Q: The target is the glutathione binding-like protein from Brevundimonas staleyi, with this sequence: MRGGVSGGHVRRFDLIESGLATQDYLMGNRFTVADAYLFTVLGWMKGFGIDLSRWPKIAAYMRRIEVRPSVAAALEREAAVPSVA

The starting minibinder is: SPRERRIRLVFIVLQIIADSPEIIDRFREEFPEDAEDIRAIASGPDPEARVRRLARRFGVDEAEAARIYRRLRAQ

Structure prediction before any mutation:
Amino acid sequence: MRGGVSGGHVRRFDLIESGLATQDYLMGNRFTVADAYLFTVLGWMKGFGIDLSRWPKIAAYMRRIEVRPSVAAALEREAAVPSVA
Amino acid sequence: SPRERRIRLVFIVLQIIADSPEIIDRFREEFPEDAEDIRAIASGPDPEARVRRLARRFGVDEAEAARIYRRLRAQ
Repeated sequence: MRGGVSGGHVRRFDLIESGLATQDYLMGNRFTVADAYLFTVLGWMKGFGIDLSRWPKIAAYMRRIEVRPSVAAALEREAAVPSVA
Repeated sequence: SPRERRIRLVFIVLQIIADSPEIIDRFREEFPEDAEDIRAIASGPDPEARVRRLARRFGVDEAEAARIYRRLRAQ
């Protein structure tokens, strides 16, 4: 597994971090499909070993989404079906 | 404007997805129609048509999204 994060991605995460400093979600204070995209991708990047401690607002954002009832239910369904490693 | 900044954030997310083959290929499993549009925006013909389609999915004004896309591309 390649662990490198390109400079373009770091800069892009910095911009997202800045944007989330003043709002709960990408389009403001409402969850939209854009947040579903970002949350899904961030979950995969965490599994790739990318360290989100550089971006505390993004980390808080992920926690906000994880506790939404529809998202929590989806995460439980994924955990109930063992993944093939 | 605040709305323009928010739309720019969404485009940054799309760029993260489009610029990593590992991410875009897995993304297609979860969001197959959206993945096709995202890939087409990055490297296909007539990217503005795809931007307008995604704007409809996000509930964003299509003309505004296209204008912001053109500004971001020009940079």

A: All structures and binding effects described here come from computational prediction, not from experiments.

Q: Is binding predicted to improve over the starting design when the binder's Ile16 is changed to Lys?

A: No, predicted binding declines sharply. Ile16, in the first helix, packs against the target's His9, Arg12 and Phe13, whereas the Lys candidate has no reliable pose. A positive charge probably sits badly beside that arginine and aromatic ring. The starting design remains the parent, the best design so far.

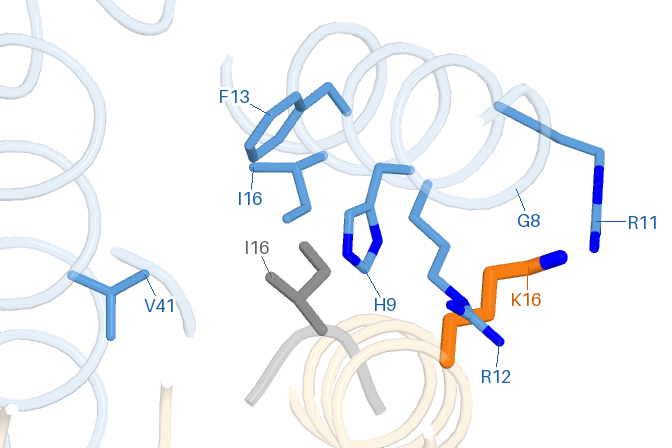
Ile16 to Lys laid onto the parent's pose near target His9, Arg12 and Phe13, with the old side chain gray, the new one orange and target residues blue. These views use one predicted model apiece and draw its polar contacts as dashes; the text follows the consensus of the predictions, so the two can differ.

Q: Could Val10 to Pro, together with Phe27 to Tyr, weaken the interaction?

A: Yes, it likely weakens it greatly. The binder's Val10 rests on target Met27 and Ala34, and its Phe27, in the second helix, on target Tyr37 and Trp44. The candidate cannot be placed with confidence. Proline tends to disrupt helices, but this pair alone cannot show which mutation is responsible.

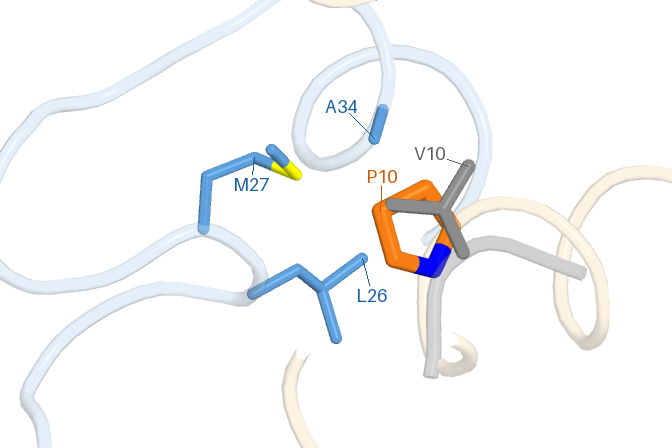
Val10 to Pro beside target Leu26, Met27 and Ala34.

Q: Does Phe27 to Tyr alone give better affinity than the parent has?

A: No, predicted affinity is far poorer. Again no dependable pose emerges, so this mutation is damaging even without the proline. Tyrosine adds only a hydroxyl, which may find neither room nor a partner where the ring meets target Tyr37 and Trp44.

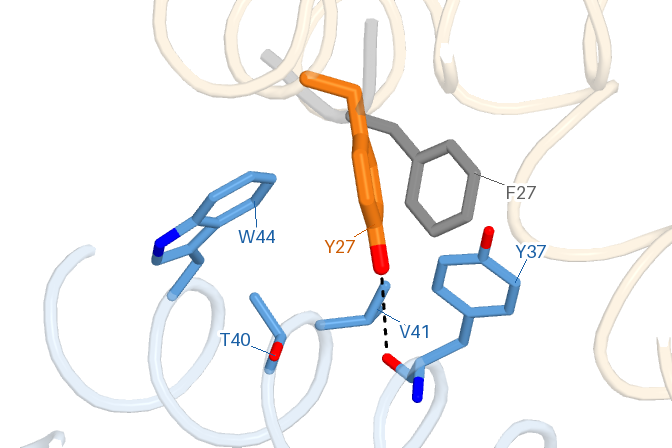
Phe27 to Tyr among target Tyr37, Thr40, Val41 and Trp44.

Q: Compared with the parent, does Phe31 to Ile improve binding?

A: No, modelled binding falls steeply. The binder's Phe31, in the loop after the second helix, lies against target Tyr37 and Thr40, and with Ile the placement becomes uncertain. Isoleucine is also hydrophobic, so the flat ring's shape and reach seem to matter.

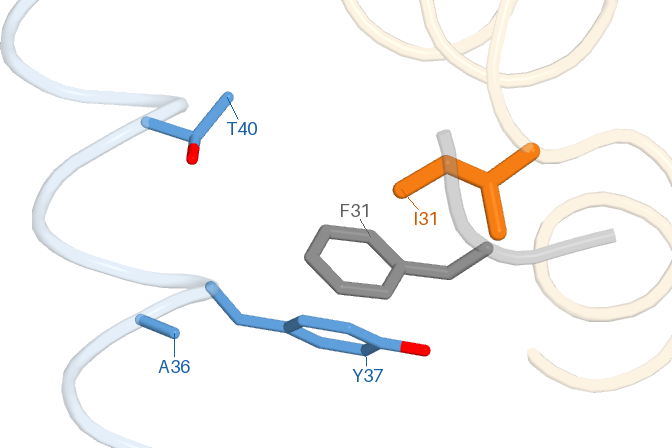
Phe31 to Ile near target Ala36, Tyr37 and Thr40.

Q: Could Ile7 to Asn with Asp34 to Lys weaken the interaction?

A: Yes, a large weakening is expected. In the first helix, Ile7 packs on target Met27, while Asn keeps no consistent contact. In the third, Asp34 hydrogen-bonds to target Tyr37, while Lys touches target Glu78 instead. The binder's Phe31 also leaves that tyrosine. Either the lost nonpolar contact or the charge reversal could be the cause.

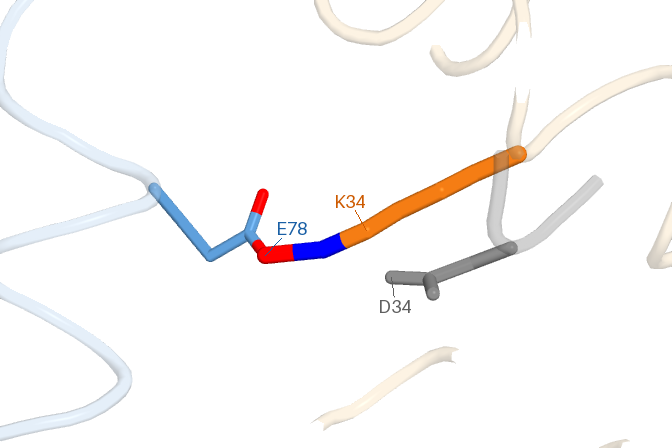
Asp34 to Lys with target Glu78, the parent laid onto the candidate's pose.

Q: Does Leu54 to Lys give the binder better affinity?

A: No, computed affinity is about equal. Leu54, in the fourth helix, only grazes target Tyr37, and Lys forms a hydrogen bond to it. Meanwhile, the binder's Arg5 replaces its Arg6 as the partner of target Gln23. A new hydrogen bond need not bring a net gain, and the parent stays.

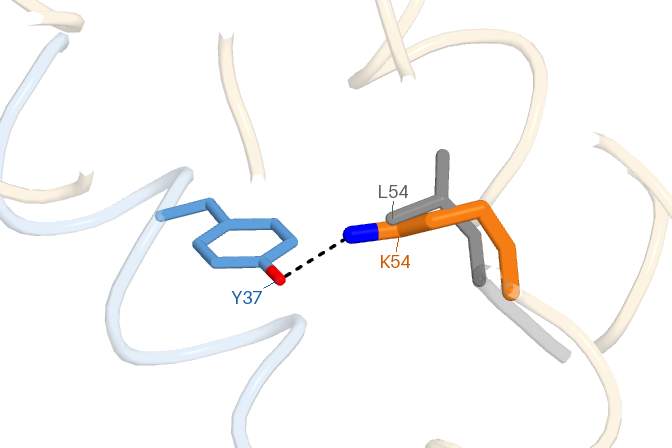
Leu54 to Lys beside target Tyr37.

Q: Is binding improved by Leu14 to Tyr?

A: No, it is predicted to decline heavily. Both side chains reach from the first helix to target Tyr37, but in the candidate the binder's Phe58 loses its contact with that residue. The larger, more polar ring may crowd the binder's other side chains around it.

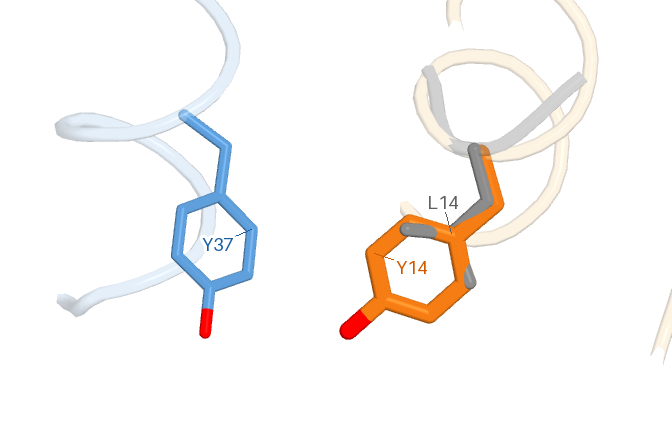
Leu14 to Tyr beside target Tyr37.

Q: Could Val13 to Leu weaken the interaction?

A: Unlikely; it should stay similar. The binder's Val13, in the first helix, touches target Leu26 and Leu38. Leucine keeps only Leu38, while the binder's Leu9 picks up Leu26. This nonpolar patch seems to accept a slightly larger side chain without rewarding it, so the mutation is not kept.

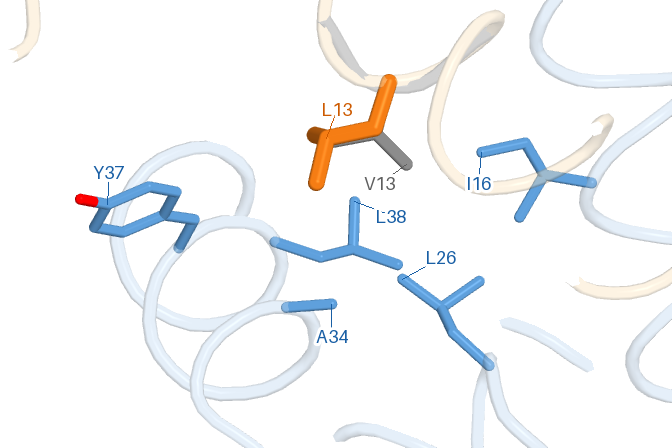
Val13 to Leu near target Leu26, Ala34 and Leu38.

Q: Does Ile16 to Leu give better affinity than the parent has?

A: Yes, predicted affinity is better. Leucine meets the same target residues, His9, Arg12 and Phe13. Along the helix, the binder's Leu9 and Val13 gain contact with target Ile16, and Leu9 with target Leu26, although the hydrogen bond from binder Arg6 to target Gln23 goes. Leucine stays nonpolar, unlike lysine, and its different branching may let the helix settle more snugly. This candidate becomes the parent.

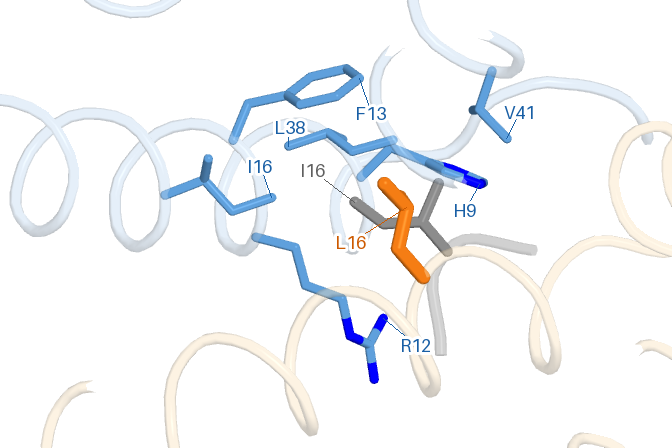
Ile16 to Leu near target His9, Arg12 and Phe13.

Q: Against this parent, do Leu54 to Met and Val60 to Ile improve binding?

A: No, predicted binding is on a par. Met54 packs on target Tyr37, which Leu hardly reached, but the binder's Leu14 loses that contact. Ile60, in the loop after the fourth helix, touches target Met27 as Val did. This looks like an even trade, and neither mutation is retained.

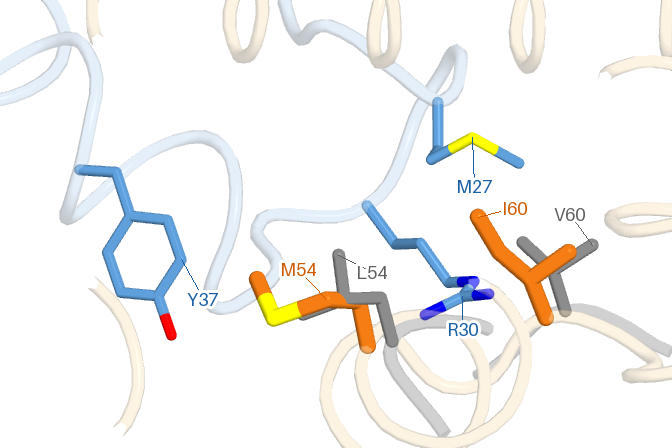
Val60 to Ile and Leu54 to Met, with target Met27, Arg30 and Tyr37.

Q: Could Glu30 to His, with Ala66 to Leu, weaken the interaction?

A: Unlikely; it should strengthen it. At the end of the second helix, His30 lies against target Trp44 as Glu did, and a ring may suit tryptophan better than a carboxylate does. The binder's Glu22 now reaches target Phe48, and its Arg6 regains the bond to target Gln23. Position 66, in the fifth helix, has no lasting target contact either way, though Leu could affect the fold. The credit cannot be divided, and both mutations enter the parent.

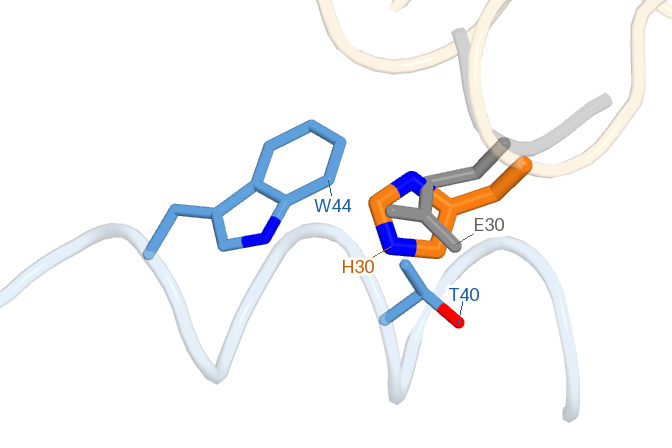
Glu30 to His near target Thr40 and Trp44.

Q: Does Phe58 to Val give the binder better affinity?

A: Yes, modelled affinity is better. Phe58, in the fourth helix, packs on target Val33, Ala34 and Tyr37. Valine touches target Met27 and Thr32 instead, and its backbone hydrogen-bonds to target Arg30. The smaller side chain plausibly lets this end of the helix approach the target's loop. This candidate is now the parent.

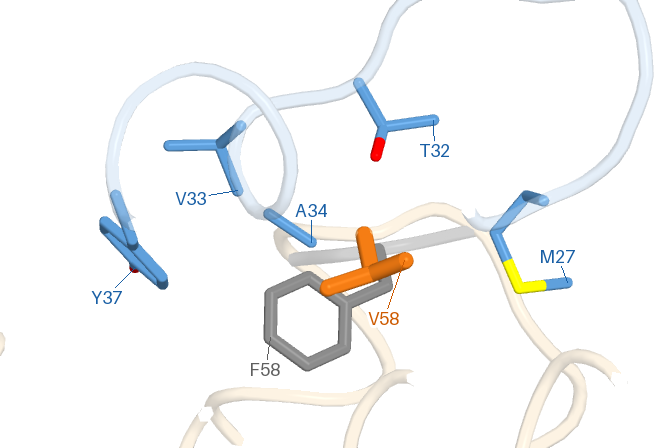
Phe58 to Val among target Met27, Thr32, Val33, Ala34 and Tyr37.

Q: Relative to that parent, does Phe31 to Leu improve binding?

A: No, computed binding drops a long way. Phe31 covers target Ala36, Tyr37 and Thr40, whereas Leu makes no stable contact, and the neighboring binder His30 comes off target Trp44. As with isoleucine, an aliphatic side chain seems a poor substitute for this ring.

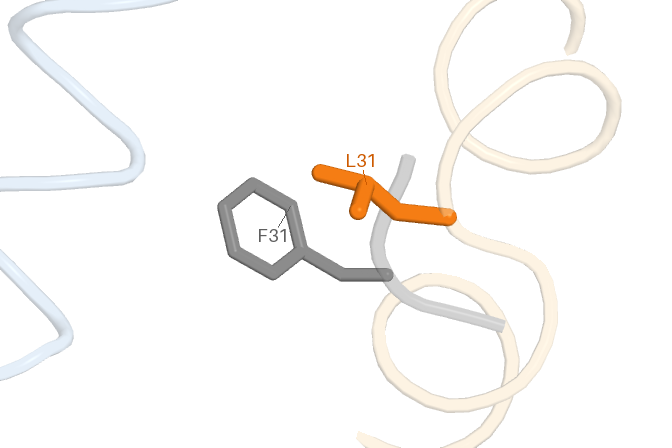
Phe31 to Leu, with the parent laid onto the candidate's pose.

Q: Could Gln15 to Trp plus Phe27 to Leu weaken the interaction?

A: Yes, it likely weakens it severely. Trp15, in the first helix, touches target Arg12 as Gln did. Leu27 keeps target Tyr37 but exchanges Val41 and Trp44 for Ala36 and Thr40. The binder's Arg6 and Ile7 also lose contacts with the target's loop. The fit appears disturbed, but neither mutation can be singled out.

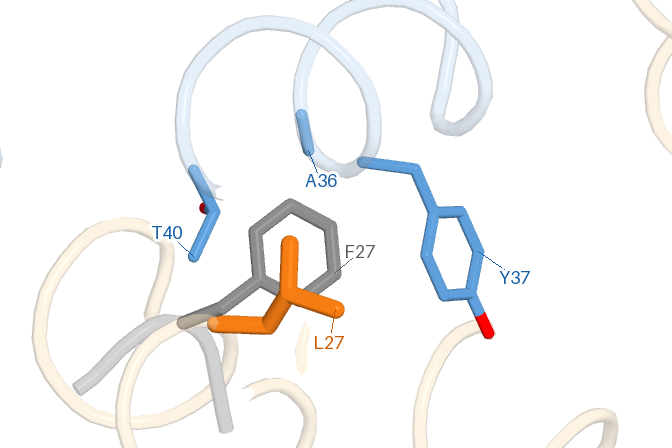
Phe27 to Leu with target Ala36, Tyr37 and Thr40, the parent laid onto the candidate's pose.

Q: Does Phe27 to Leu give better affinity when paired with Arg57 to Ser?

A: No, expected affinity is much poorer. Leu27 again abandons target Val41 and Trp44, and the whole binder shifts. Arg57, in the fourth helix, only brushes target Val33 and Tyr37, and Ser only Val33. Leu27 is the natural suspect, being common to both pairs, though neither isolates it.

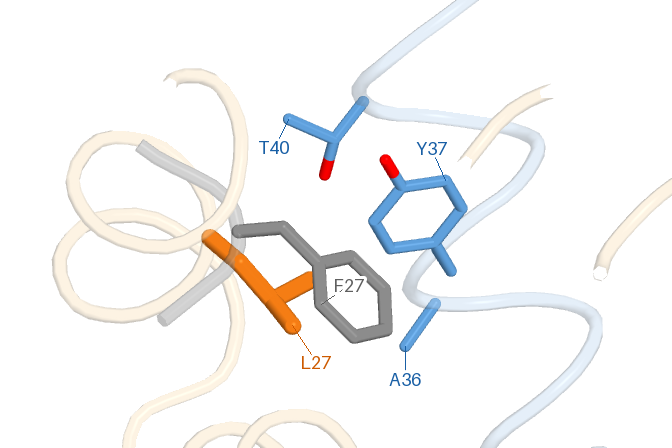
Phe27 to Leu from the Ser57 candidate, with target Ala36, Tyr37 and Thr40 and the parent laid onto the new pose.

Q: Is binding improved over the parent by Ile12 to Ala?

A: No, the predicted decline is large. The binder's Ile12, in the first helix, packs against target Arg12, Leu15 and Ile16. Alanine scarcely reaches Arg12 and Leu15 and misses Ile16. Its methyl group is probably too small to cover this largely nonpolar surface.

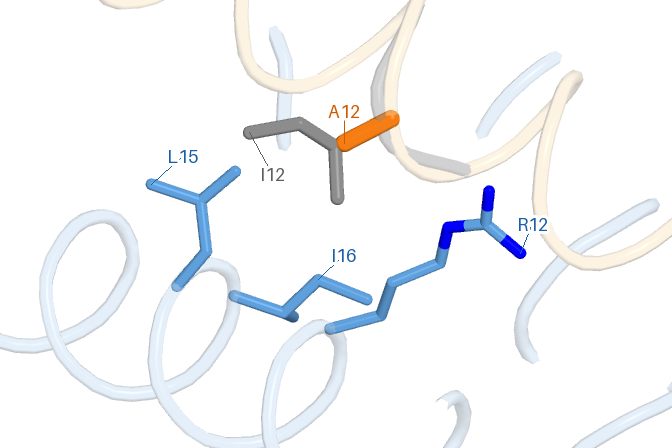
Ile12 to Ala near target Arg12, Leu15 and Ile16.

Q: Could Asp34 to Glu weaken the interaction?

A: Yes, it likely weakens it. Glu still touches target Tyr37 but lacks the hydrogen bond that Asp makes. Contacts shift elsewhere too, with binder Ile7 leaving target Met27. The charge is unchanged, so the extra length may misplace the carboxylate. The parent stays.

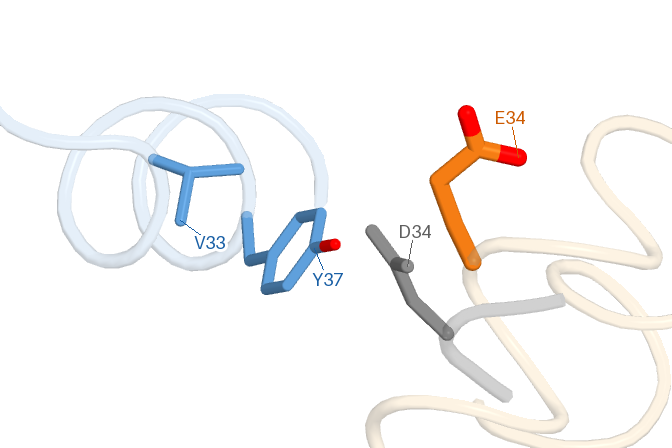
Asp34 to Glu near target Val33 and Tyr37.

Q: Do Leu16 to Asn and Phe31 to Tyr together give better affinity?

A: No, predicted affinity is far poorer. Leu16 packs on target His9 and Arg12, and Phe31 on target Ala36, Tyr37 and Thr40, but the candidate has no trustworthy pose. Both mutations add polar groups where nonpolar side chains have fared best, and either could be responsible.

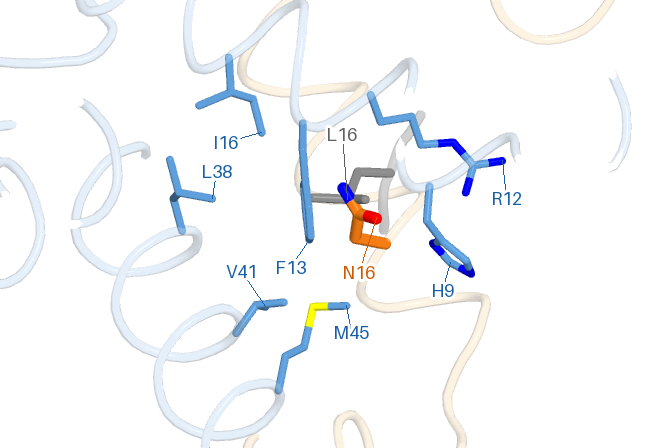
Leu16 to Asn near target His9, Arg12 and Phe13.

Q: Which design is best overall?

A: The one carrying Ile16 to Leu, Glu30 to His, Phe58 to Val and Ala66 to Leu. It is predicted to bind far better than the starting design, with a confidently modelled interface.

Its sequence is: SPRERRIRLVFIVLQLIADSPEIIDRFREHFPEDAEDIRAIASGPDPEARVRRLARRVGVDEAEALRIYRRLRAQ

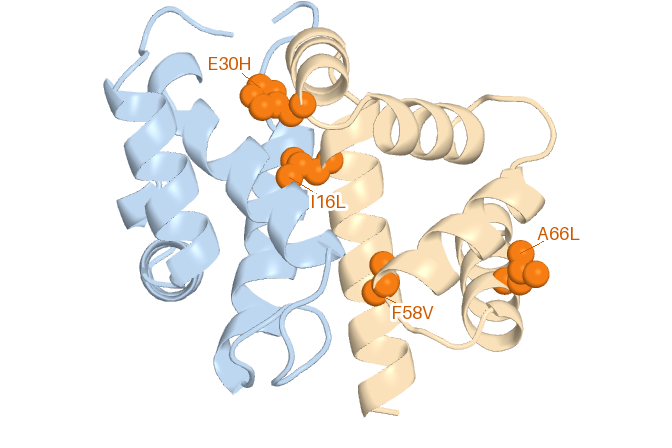
The final complex, with the target pale blue, the binder pale orange and side chains that differ from the start as orange spheres.

Q: What does this target want from a binder?

A: The predictions favor a first helix with a well-fitted nonpolar face. That means Leu at binder position 16 against target His9 and Arg12, the bulk of Ile12 against target Leu15 and Ile16, and Leu14 against target Tyr37. Position 13 accepts Val or Leu. Binder Ile7 and Val10 cover target Met27, and Asp19 forms a salt bridge with target Arg12, though these residues' separate contributions are unknown.

Around target Tyr37 and Trp44, the predictions favor Phe at binder positions 27 and 31, and the short Asp34 for its hydrogen bond to Tyr37. His30 beside Trp44 is favored in combination with Leu66. Near the target's loop, a compact Val at binder position 58 does better than Phe, while position 54 is tolerant.

The changes to avoid, by these predictions, are a positive charge at binder position 16, shrinking Ile12, tyrosine at 14 or 27, aliphatic replacements for Phe31, and lengthening Asp34.